# Side-chain changes in a nanobody against a pyridoxamine 5'-phosphate oxidase N-terminal domain-containing protein

An arginine projects from a strand of the target, a pyridoxamine 5'-phosphate oxidase N-terminal domain-containing protein, and meets an aromatic ring, a carboxylate and a hydroxyl of the starting nanobody (VHH). Around it, the site spreads over neighbouring strands, loops and the end of a helix. All structures and outcomes here come from computational prediction rather than measurement, and real binding may differ.

Target sequence: MKHDELLQFLRRYRLAVQASVTPDGAPQAAVVGFAVSDELEIVFDTVESTRKYGNLRADPRVALVVGWDDAITAQIEGVADFPTGSELEHIRACYFTAYPDGRDRLAWPGITHVRVRPAWIRYSDFTQDPPHIEELTL

Starting binder: EVKLVESGGGLVQPGGSLRLSCAASGFTSGNLWNGWYRQTPGKQRDLVADIFSDGSTNYGDSVKGRFTISRDNTKNTVYLQMNSLKPEDTAVYYCAAIALDPLIQLYWGQGTQVTVSS

Here is the predicted structure of the unmutated complex.
Amino acid sequence: MKHDELLQFLRRYRLAVQASVTPDGAPQAAVVGFAVSDELEIVFDTVESTRKYGNLRADPRVALVVGWDDAITAQIEGVADFPTGSELEHIRACYFTAYPDGRDRLAWPGITHVRVRPAWIRYSDFTQDPPHIEELTL
Amino acid sequence: EVKLVESGGGLVQPGGSLRLSCAASGFTSGNLWNGWYRQTPGKQRDLVADIFSDGSTNYGDSVKGRFTISRDNTKNTVYLQMNSLKPEDTAVYYCAAIALDPLIQLYWGQGTQVTVSS
Repeated sequence: MKHDELLQFLRRYRLAVQASVTPDGAPQAAVVGFAVSDELEIVFDTVESTRKYGNLRADPRVALVVGWDDAITAQIEGVADFPTGSELEHIRACYFTAYPDGRDRLAWPGITHVRVRPAWIRYSDFTQDPPHIEELTL
Repeated sequence: EVKLVESGGGLVQPGGSLRLSCAASGFTSGNLWNGWYRQTPGKQRDLVADIFSDGSTNYGDSVKGRFTISRDNTKNTVYLQMNSLKPEDTAVYYCAAIALDPLIQLYWGQGTQVTVSS
């Protein structure tokens, strides 16, 4: 699968399920609103008081699922970080193209932006027989 | 199997410097990320600094400007240069690595003690 084709698929969506782990390794998941950059970086906002924030600070491994309608889905595994300075401005600009109202949330106490750099992606299209499955390692 | 071994900890006076090393072995595929954490008794590990495969870095607020993370790919070793050390930097320091092999895996070292005391 080409980079551009995957980017087009991801940009059809505004929501992802993200998964993180507690310090003891227990899985936790939540829906997040996300944007994706031309470099395939995933960006979402969250609040520092959430369990996902604490989890990702302690263990930056993250998984995402994008798309669950129409039997087509992308599974993403990667590493999270919390950029500051000019990199934060860059990821915020990306996020605001998908979520303009995210600018209003900058005033929320504890607002933060998470960047996920994918390491592995599986695209699965079960509308085909046999199913069309592609994996990308980055 | 992946193995991480820290070294370079010890006792140092306030204002002094230490350089921690984390030697890695056993990786069969690319290393994606390396990090240094520190932990004091009764508290969770805190991320001190990290470095991605492209060389980009992040630092915790309390160490920014004083600590530098770096990596020597020829030696498979990650370093934490710690300058202007303060008593509050006293902790066990752990190195960590994330690699895809074939699943995304997080690996920890055994830890090395850093004590900053006059």

Numbering is sequential along each chain and follows no antibody scheme. The arginine, target R117, faces the binder's CDR2 loop, while CDR1 and CDR3 lie over a patch around target P60 and V79. Each variant is made from and compared with the baseline, the best design up to that point.

Variant 1. I104→L, in CDR3, greatly improves predicted binding. The isoleucine rests against target R61, E77 and G78. Leucine keeps the last two contacts, reaches target A119 and makes a backbone hydrogen bond with R61. Elsewhere, binder Y37 gains a hydrogen bond to the backbone of target R57 and binder L103 meets target W120, although binder L106 leaves target D59. Moving the side-chain branch away from the backbone probably lets the loop settle more favourably. This variant becomes the baseline.

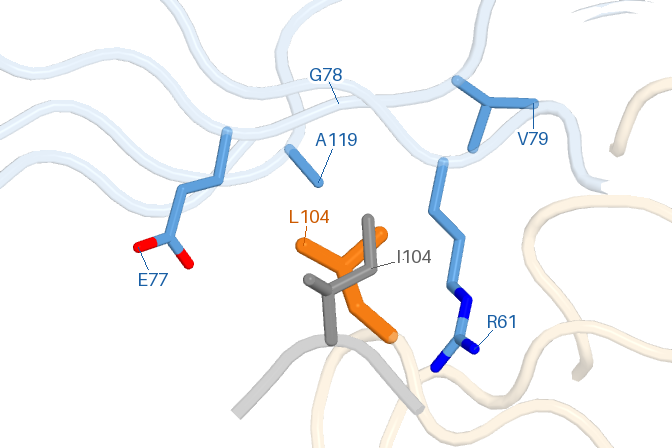
I104→L, with the old side chain in gray, the new one in orange and target R61, E77, G78, V79 and A119 in blue. These views use one predicted model apiece and draw its polar contacts as dashes; the discussion ignores those that don't recur across predictions.

Variant 2. L103→R, also in CDR3, is expected to help. Leucine touches only target W120, whereas arginine lies against both W120 and A119 and forms a salt bridge with target E77. Its long aliphatic stem seems to preserve the nonpolar contact while delivering a positive charge to an acidic neighbour. The baseline now carries both R103 and L104.

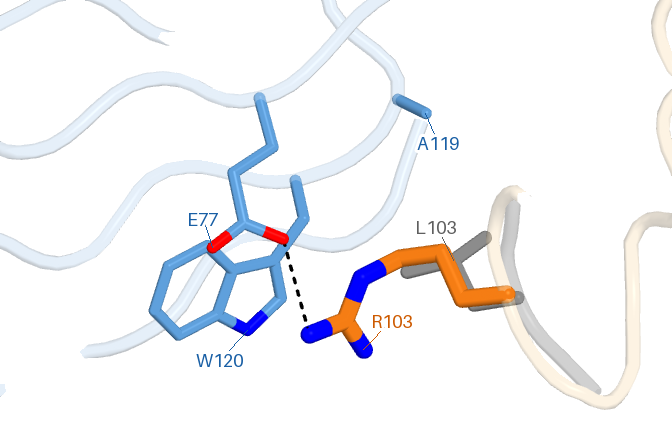
L103→R beside target E77, A119 and W120.

Variant 3. W33→E, in CDR1, is predicted to be strongly deleterious. Tryptophan covers target P60 and V79, but glutamate finds no lasting partner. Binder I98 also loses target R61, and the hydrogen bond from binder Y37 to target R57 gives way to one from the backbone of binder L47. A small charged group is probably a poor substitute for a broad ring on this nonpolar patch, and W33 stays.

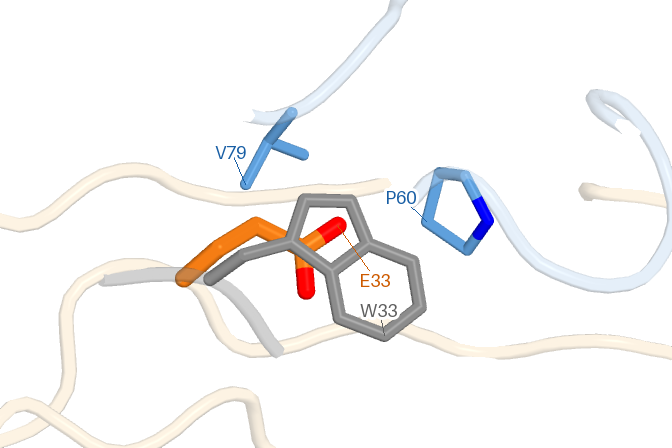
W33→E with target P60 and V79.

Variant 4. With F52→Y in CDR2, predicted binding is sharply reduced. Phenylalanine sits among target V79, D81 and R117, and tyrosine gives up the D81 contact. Binder Y37 loses its bond to target R57, and binder I98 separates from target P60. The added hydroxyl may be hard to accommodate without shifting the whole binder. The baseline keeps F52.

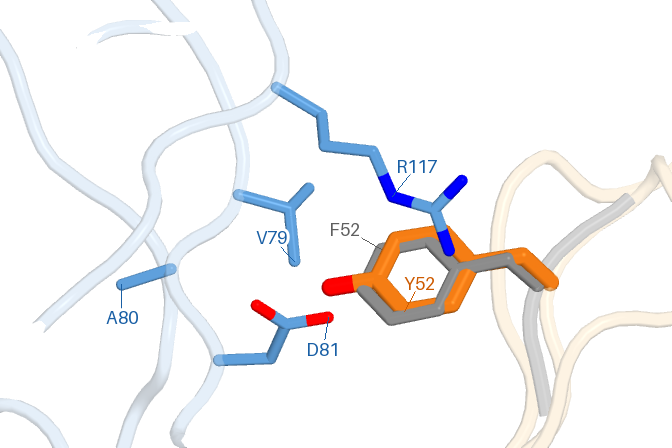
F52→Y among target V79, A80, D81 and R117.

Variant 5. D54→I, in CDR2, is expected to hurt considerably. Aspartate forms a salt bridge with target R117. Isoleucine still touches that arginine but cannot complement its charge. Since the other contacts persist, the missing ion pair is the likely cause, and the change is dropped.

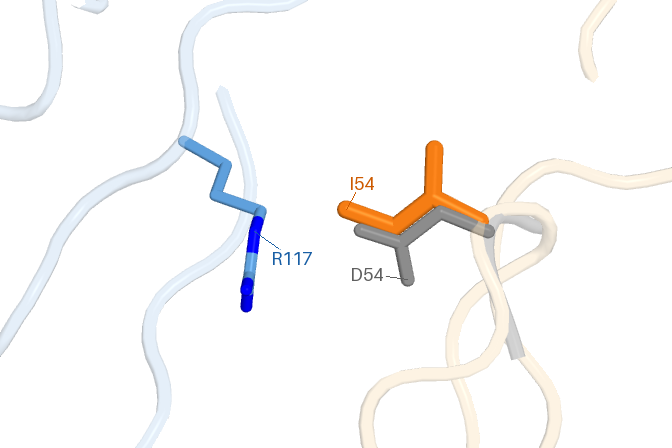
D54→I next to target R117.

Variant 6. L104→Q greatly reduces predicted binding. The baseline leucine lies against target E77 and G78, with a backbone hydrogen bond to target R61. With glutamine, the binder cannot be placed reliably, so there are no new contacts to interpret. A polar amide may be unsuited to the space that leucine fills, and L104 remains.

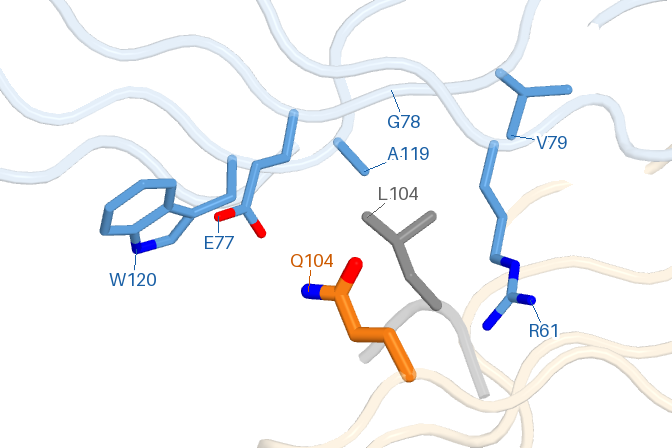
L104→Q with target R61, E77, G78, V79, A119 and W120.

Variant 7. L104→K is predicted to be highly deleterious. Lysine could in principle pair with target E77, but no dependable arrangement of the complex emerges. One inference is that this position needs leucine's nonpolar fit against target E77 and G78 more than it needs an opposite charge. The baseline stands.

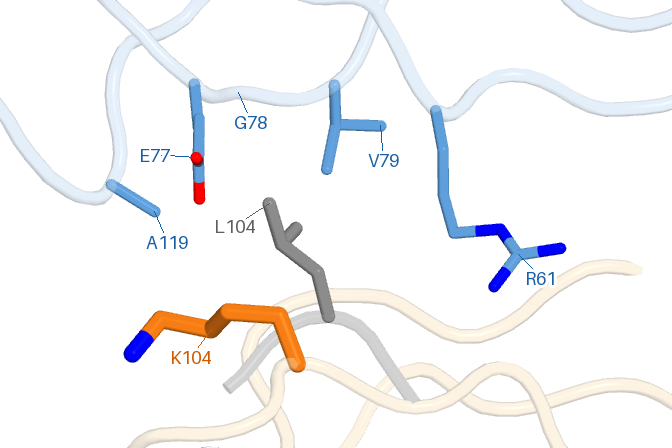
L104→K with target R61, E77, G78, V79 and A119.

Variant 8. After R103→Y, predicted binding is reduced. Tyrosine touches target E77 and W120, but offers E77 a hydrogen bond in place of the salt bridge and no longer reaches target A119. Next door, binder L104 loses contact with target E77 and G78. The neutral ring appears to replace only part of arginine's role while disturbing its neighbour, so R103 is retained.

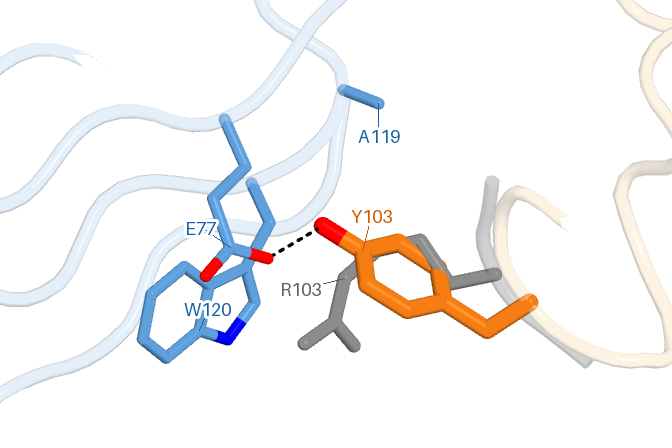
R103→Y beside target E77, A119 and W120.

Variant 9. I98→M, in CDR3, is expected to hurt substantially. Both side chains contact target P60, R61 and V79, so the immediate partners do not explain the result. The losses lie elsewhere, in the hydrogen bonds from binder Y37 to target R57 and from binder L104 to target R61. The longer, more flexible methionine may alter how the surrounding residues sit. I98 stays.

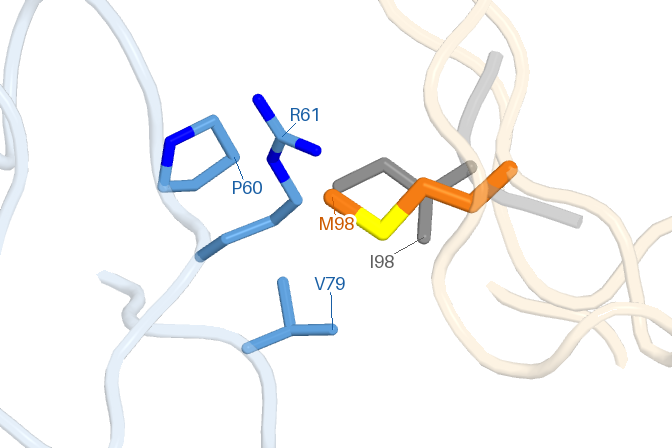
I98→M against target P60, R61 and V79.

Variant 10. L104→I restores the starting residue, now beside R103, and predicted binding is greatly reduced. Isoleucine touches target R61, E77 and G78 but lacks the backbone hydrogen bond, and binder R103 loses target A119. Leucine is thus preferred to its isomer with either neighbour at binder position 103, and it remains in the baseline.

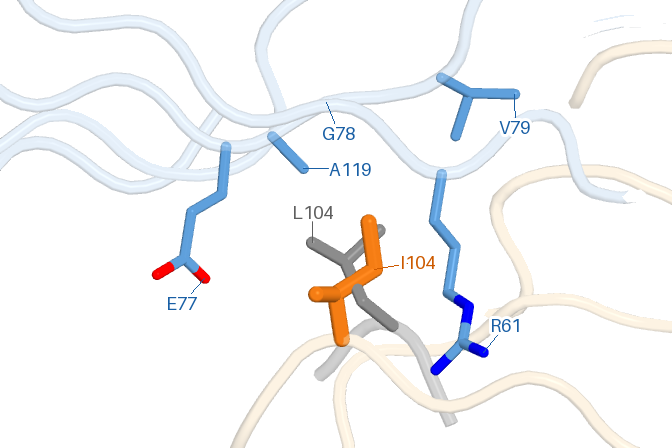
L104→I with target R61, E77, G78, V79 and A119.

Variant 11. The prediction for D54→S is strongly deleterious. Serine hydrogen-bonds to target R117, where aspartate makes a salt bridge. Read alongside variant 5, this suggests that polarity alone is insufficient and that the negative charge matters. D54 is kept.

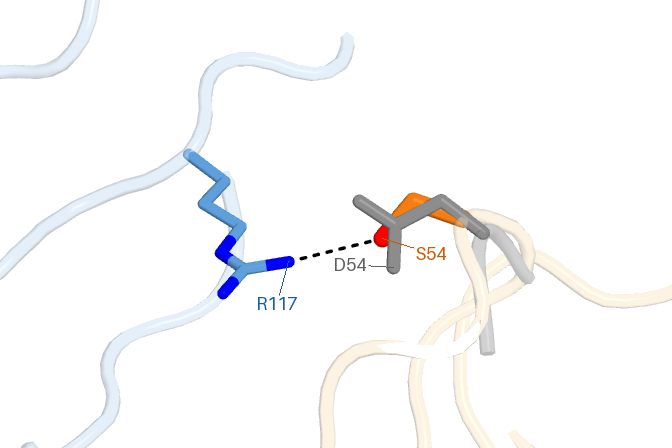
D54→S next to target R117.

Variant 12. D54→L causes a large reduction in predicted binding. Leucine removes the carboxylate that pairs with target R117, and the modelled complex is too uncertain for its contacts to be read. The result is consistent with a need for charge here, and the baseline is unaltered.

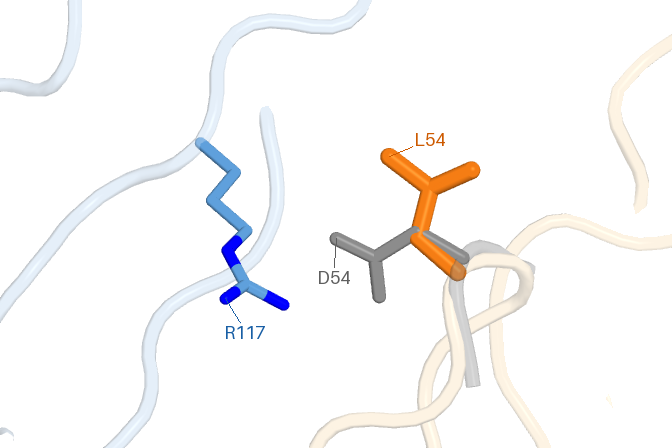
D54→L next to target R117.

Variant 13. R103→P is expected to hurt severely. Arginine's contacts with target E77, A119 and W120 disappear, and proline makes no stable ones of its own. Binder Y37 also loses its bond to target R57, and binder I98 leaves target P60. Proline restricts the backbone and may reshape CDR3, which could explain a larger penalty than tyrosine's. The change is not carried forward.

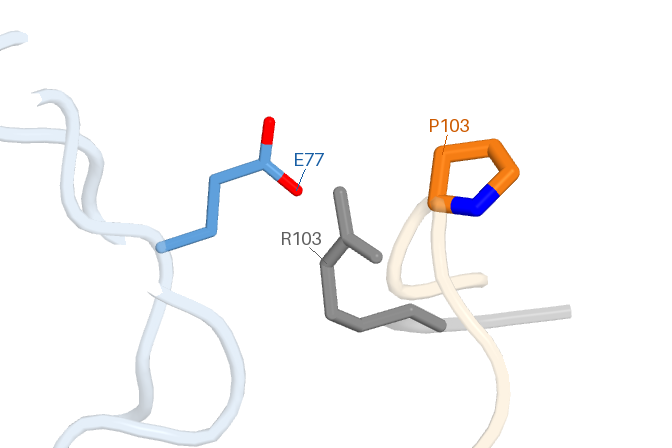
R103→P near target E77, with the old binder laid onto the new pose.

Variant 14. S56→Q, in CDR2, leaves predicted binding essentially unchanged. Serine hydrogen-bonds to target R117, and the longer glutamine reaches both R117 and target R115. The cost of ordering a flexible side chain may offset the added bond. With no clear gain, the baseline keeps S56.

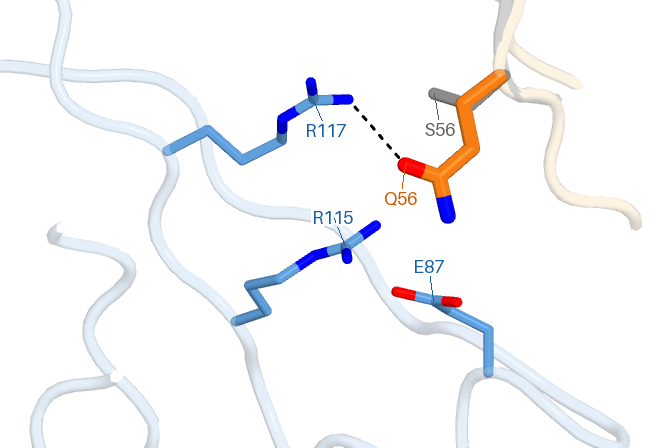
S56→Q with target E87, R115 and R117.

Variant 15. With L104→S, predicted binding is much reduced. The binder has no reliable placement, leaving the structural cause uncertain. Serine is probably too small and polar to replace leucine against target E77 and G78, in keeping with the other polar residues tried here. L104 is retained.

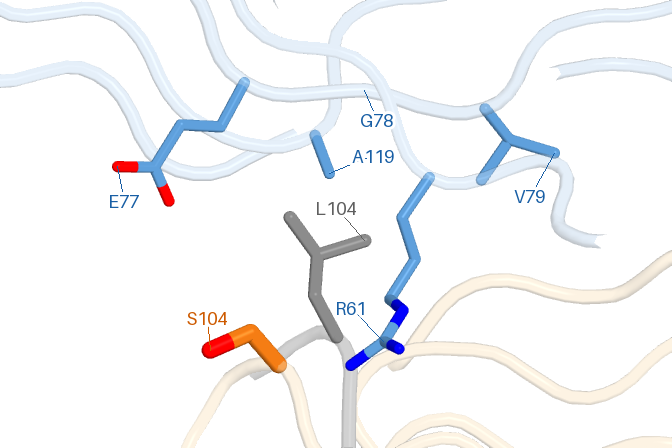
L104→S with target R61, E77, G78, V79 and A119.

Variant 16. W33→A is predicted to be deleterious. Alanine does not maintain the ring's contacts with target P60 and V79. As in variant 3, binder I98 loses target R61, and binder L47 replaces Y37 in bonding to the backbone of target R57. Binder D61 also comes near the like-charged target E48. The penalty is milder than glutamate's, suggesting that losing the ring is costly and adding a charge compounds the cost. W33 stays.

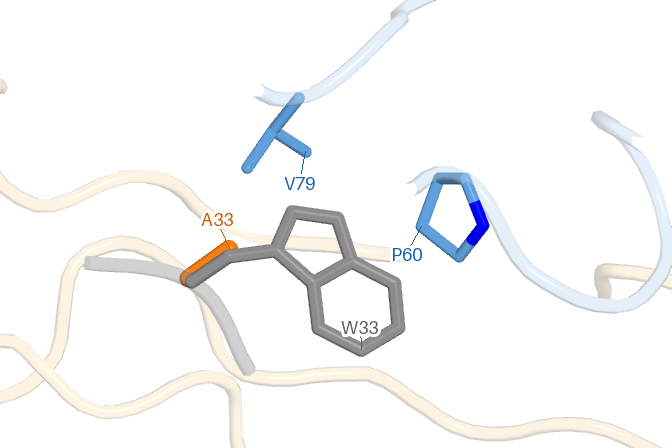
W33→A with target P60 and V79.

Variant 17. F52→D is expected to hurt greatly. Aspartate gains a salt bridge with target R117, but gives up the ring's packing and sits close to the negative target D81. Binder N58 shifts its hydrogen bond from D81 to the backbone of target F82, while binder S56 and Y37 lose their bonds to target R117 and R57, respectively. Repulsion and lost contacts probably outweigh the new ion pair, and F52 remains.

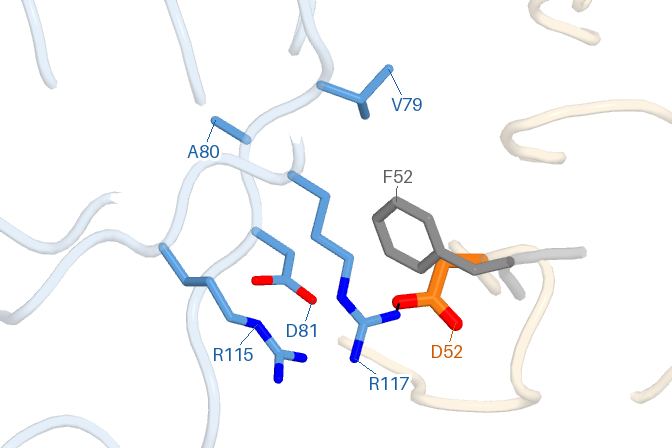
F52→D among target V79, A80, D81, R115 and R117.

The best design overall is variant 2, which carries L103→R/I104→L. Its predicted binding is greatly improved over the start, and its interface is modelled with confidence.

Final binder: EVKLVESGGGLVQPGGSLRLSCAASGFTSGNLWNGWYRQTPGKQRDLVADIFSDGSTNYGDSVKGRFTISRDNTKNTVYLQMNSLKPEDTAVYYCAAIALDPRLQLYWGQGTQVTVSS

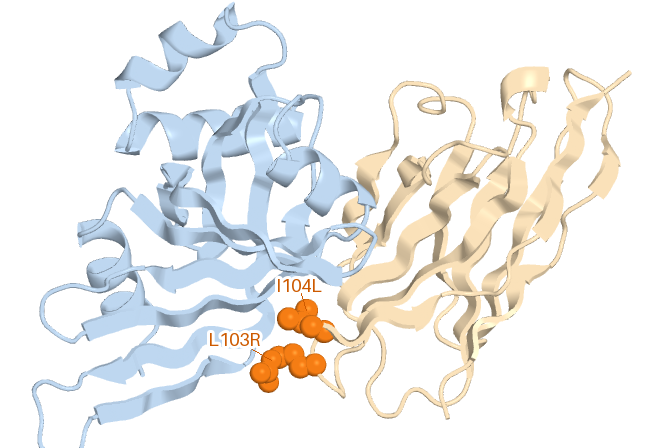
The whole final complex, with the target in pale blue, the binder in pale orange and the side chains of L103→R/I104→L as orange spheres.

Against this target, the predictions favour a CDR3 with leucine at 104, lying on target E77 and G78 with a backbone hydrogen bond to R61, and arginine at 103, pairing with target E77 while resting on A119 and W120. Over the patch around target P60 and V79, they favour the particular nonpolar shapes of binder W33, F52 and I98. Target R117 is best served by a negative charge at binder position 54, while position 56 accepts either serine or glutamine. Binder Y37, N58 and K64 add modelled hydrogen bonds to target R57, D81 and T84, respectively, although no variant tests them directly.

The predictions disfavour polar residues or β-branched isoleucine at binder position 104, proline or tyrosine at 103, neutral residues at 54, loss of the ring at 33 and acids at 33 or 52. Even the conservative changes F52→Y and I98→M carry large predicted penalties, so the centre of this site appears to demand a close match of shape as well as chemistry.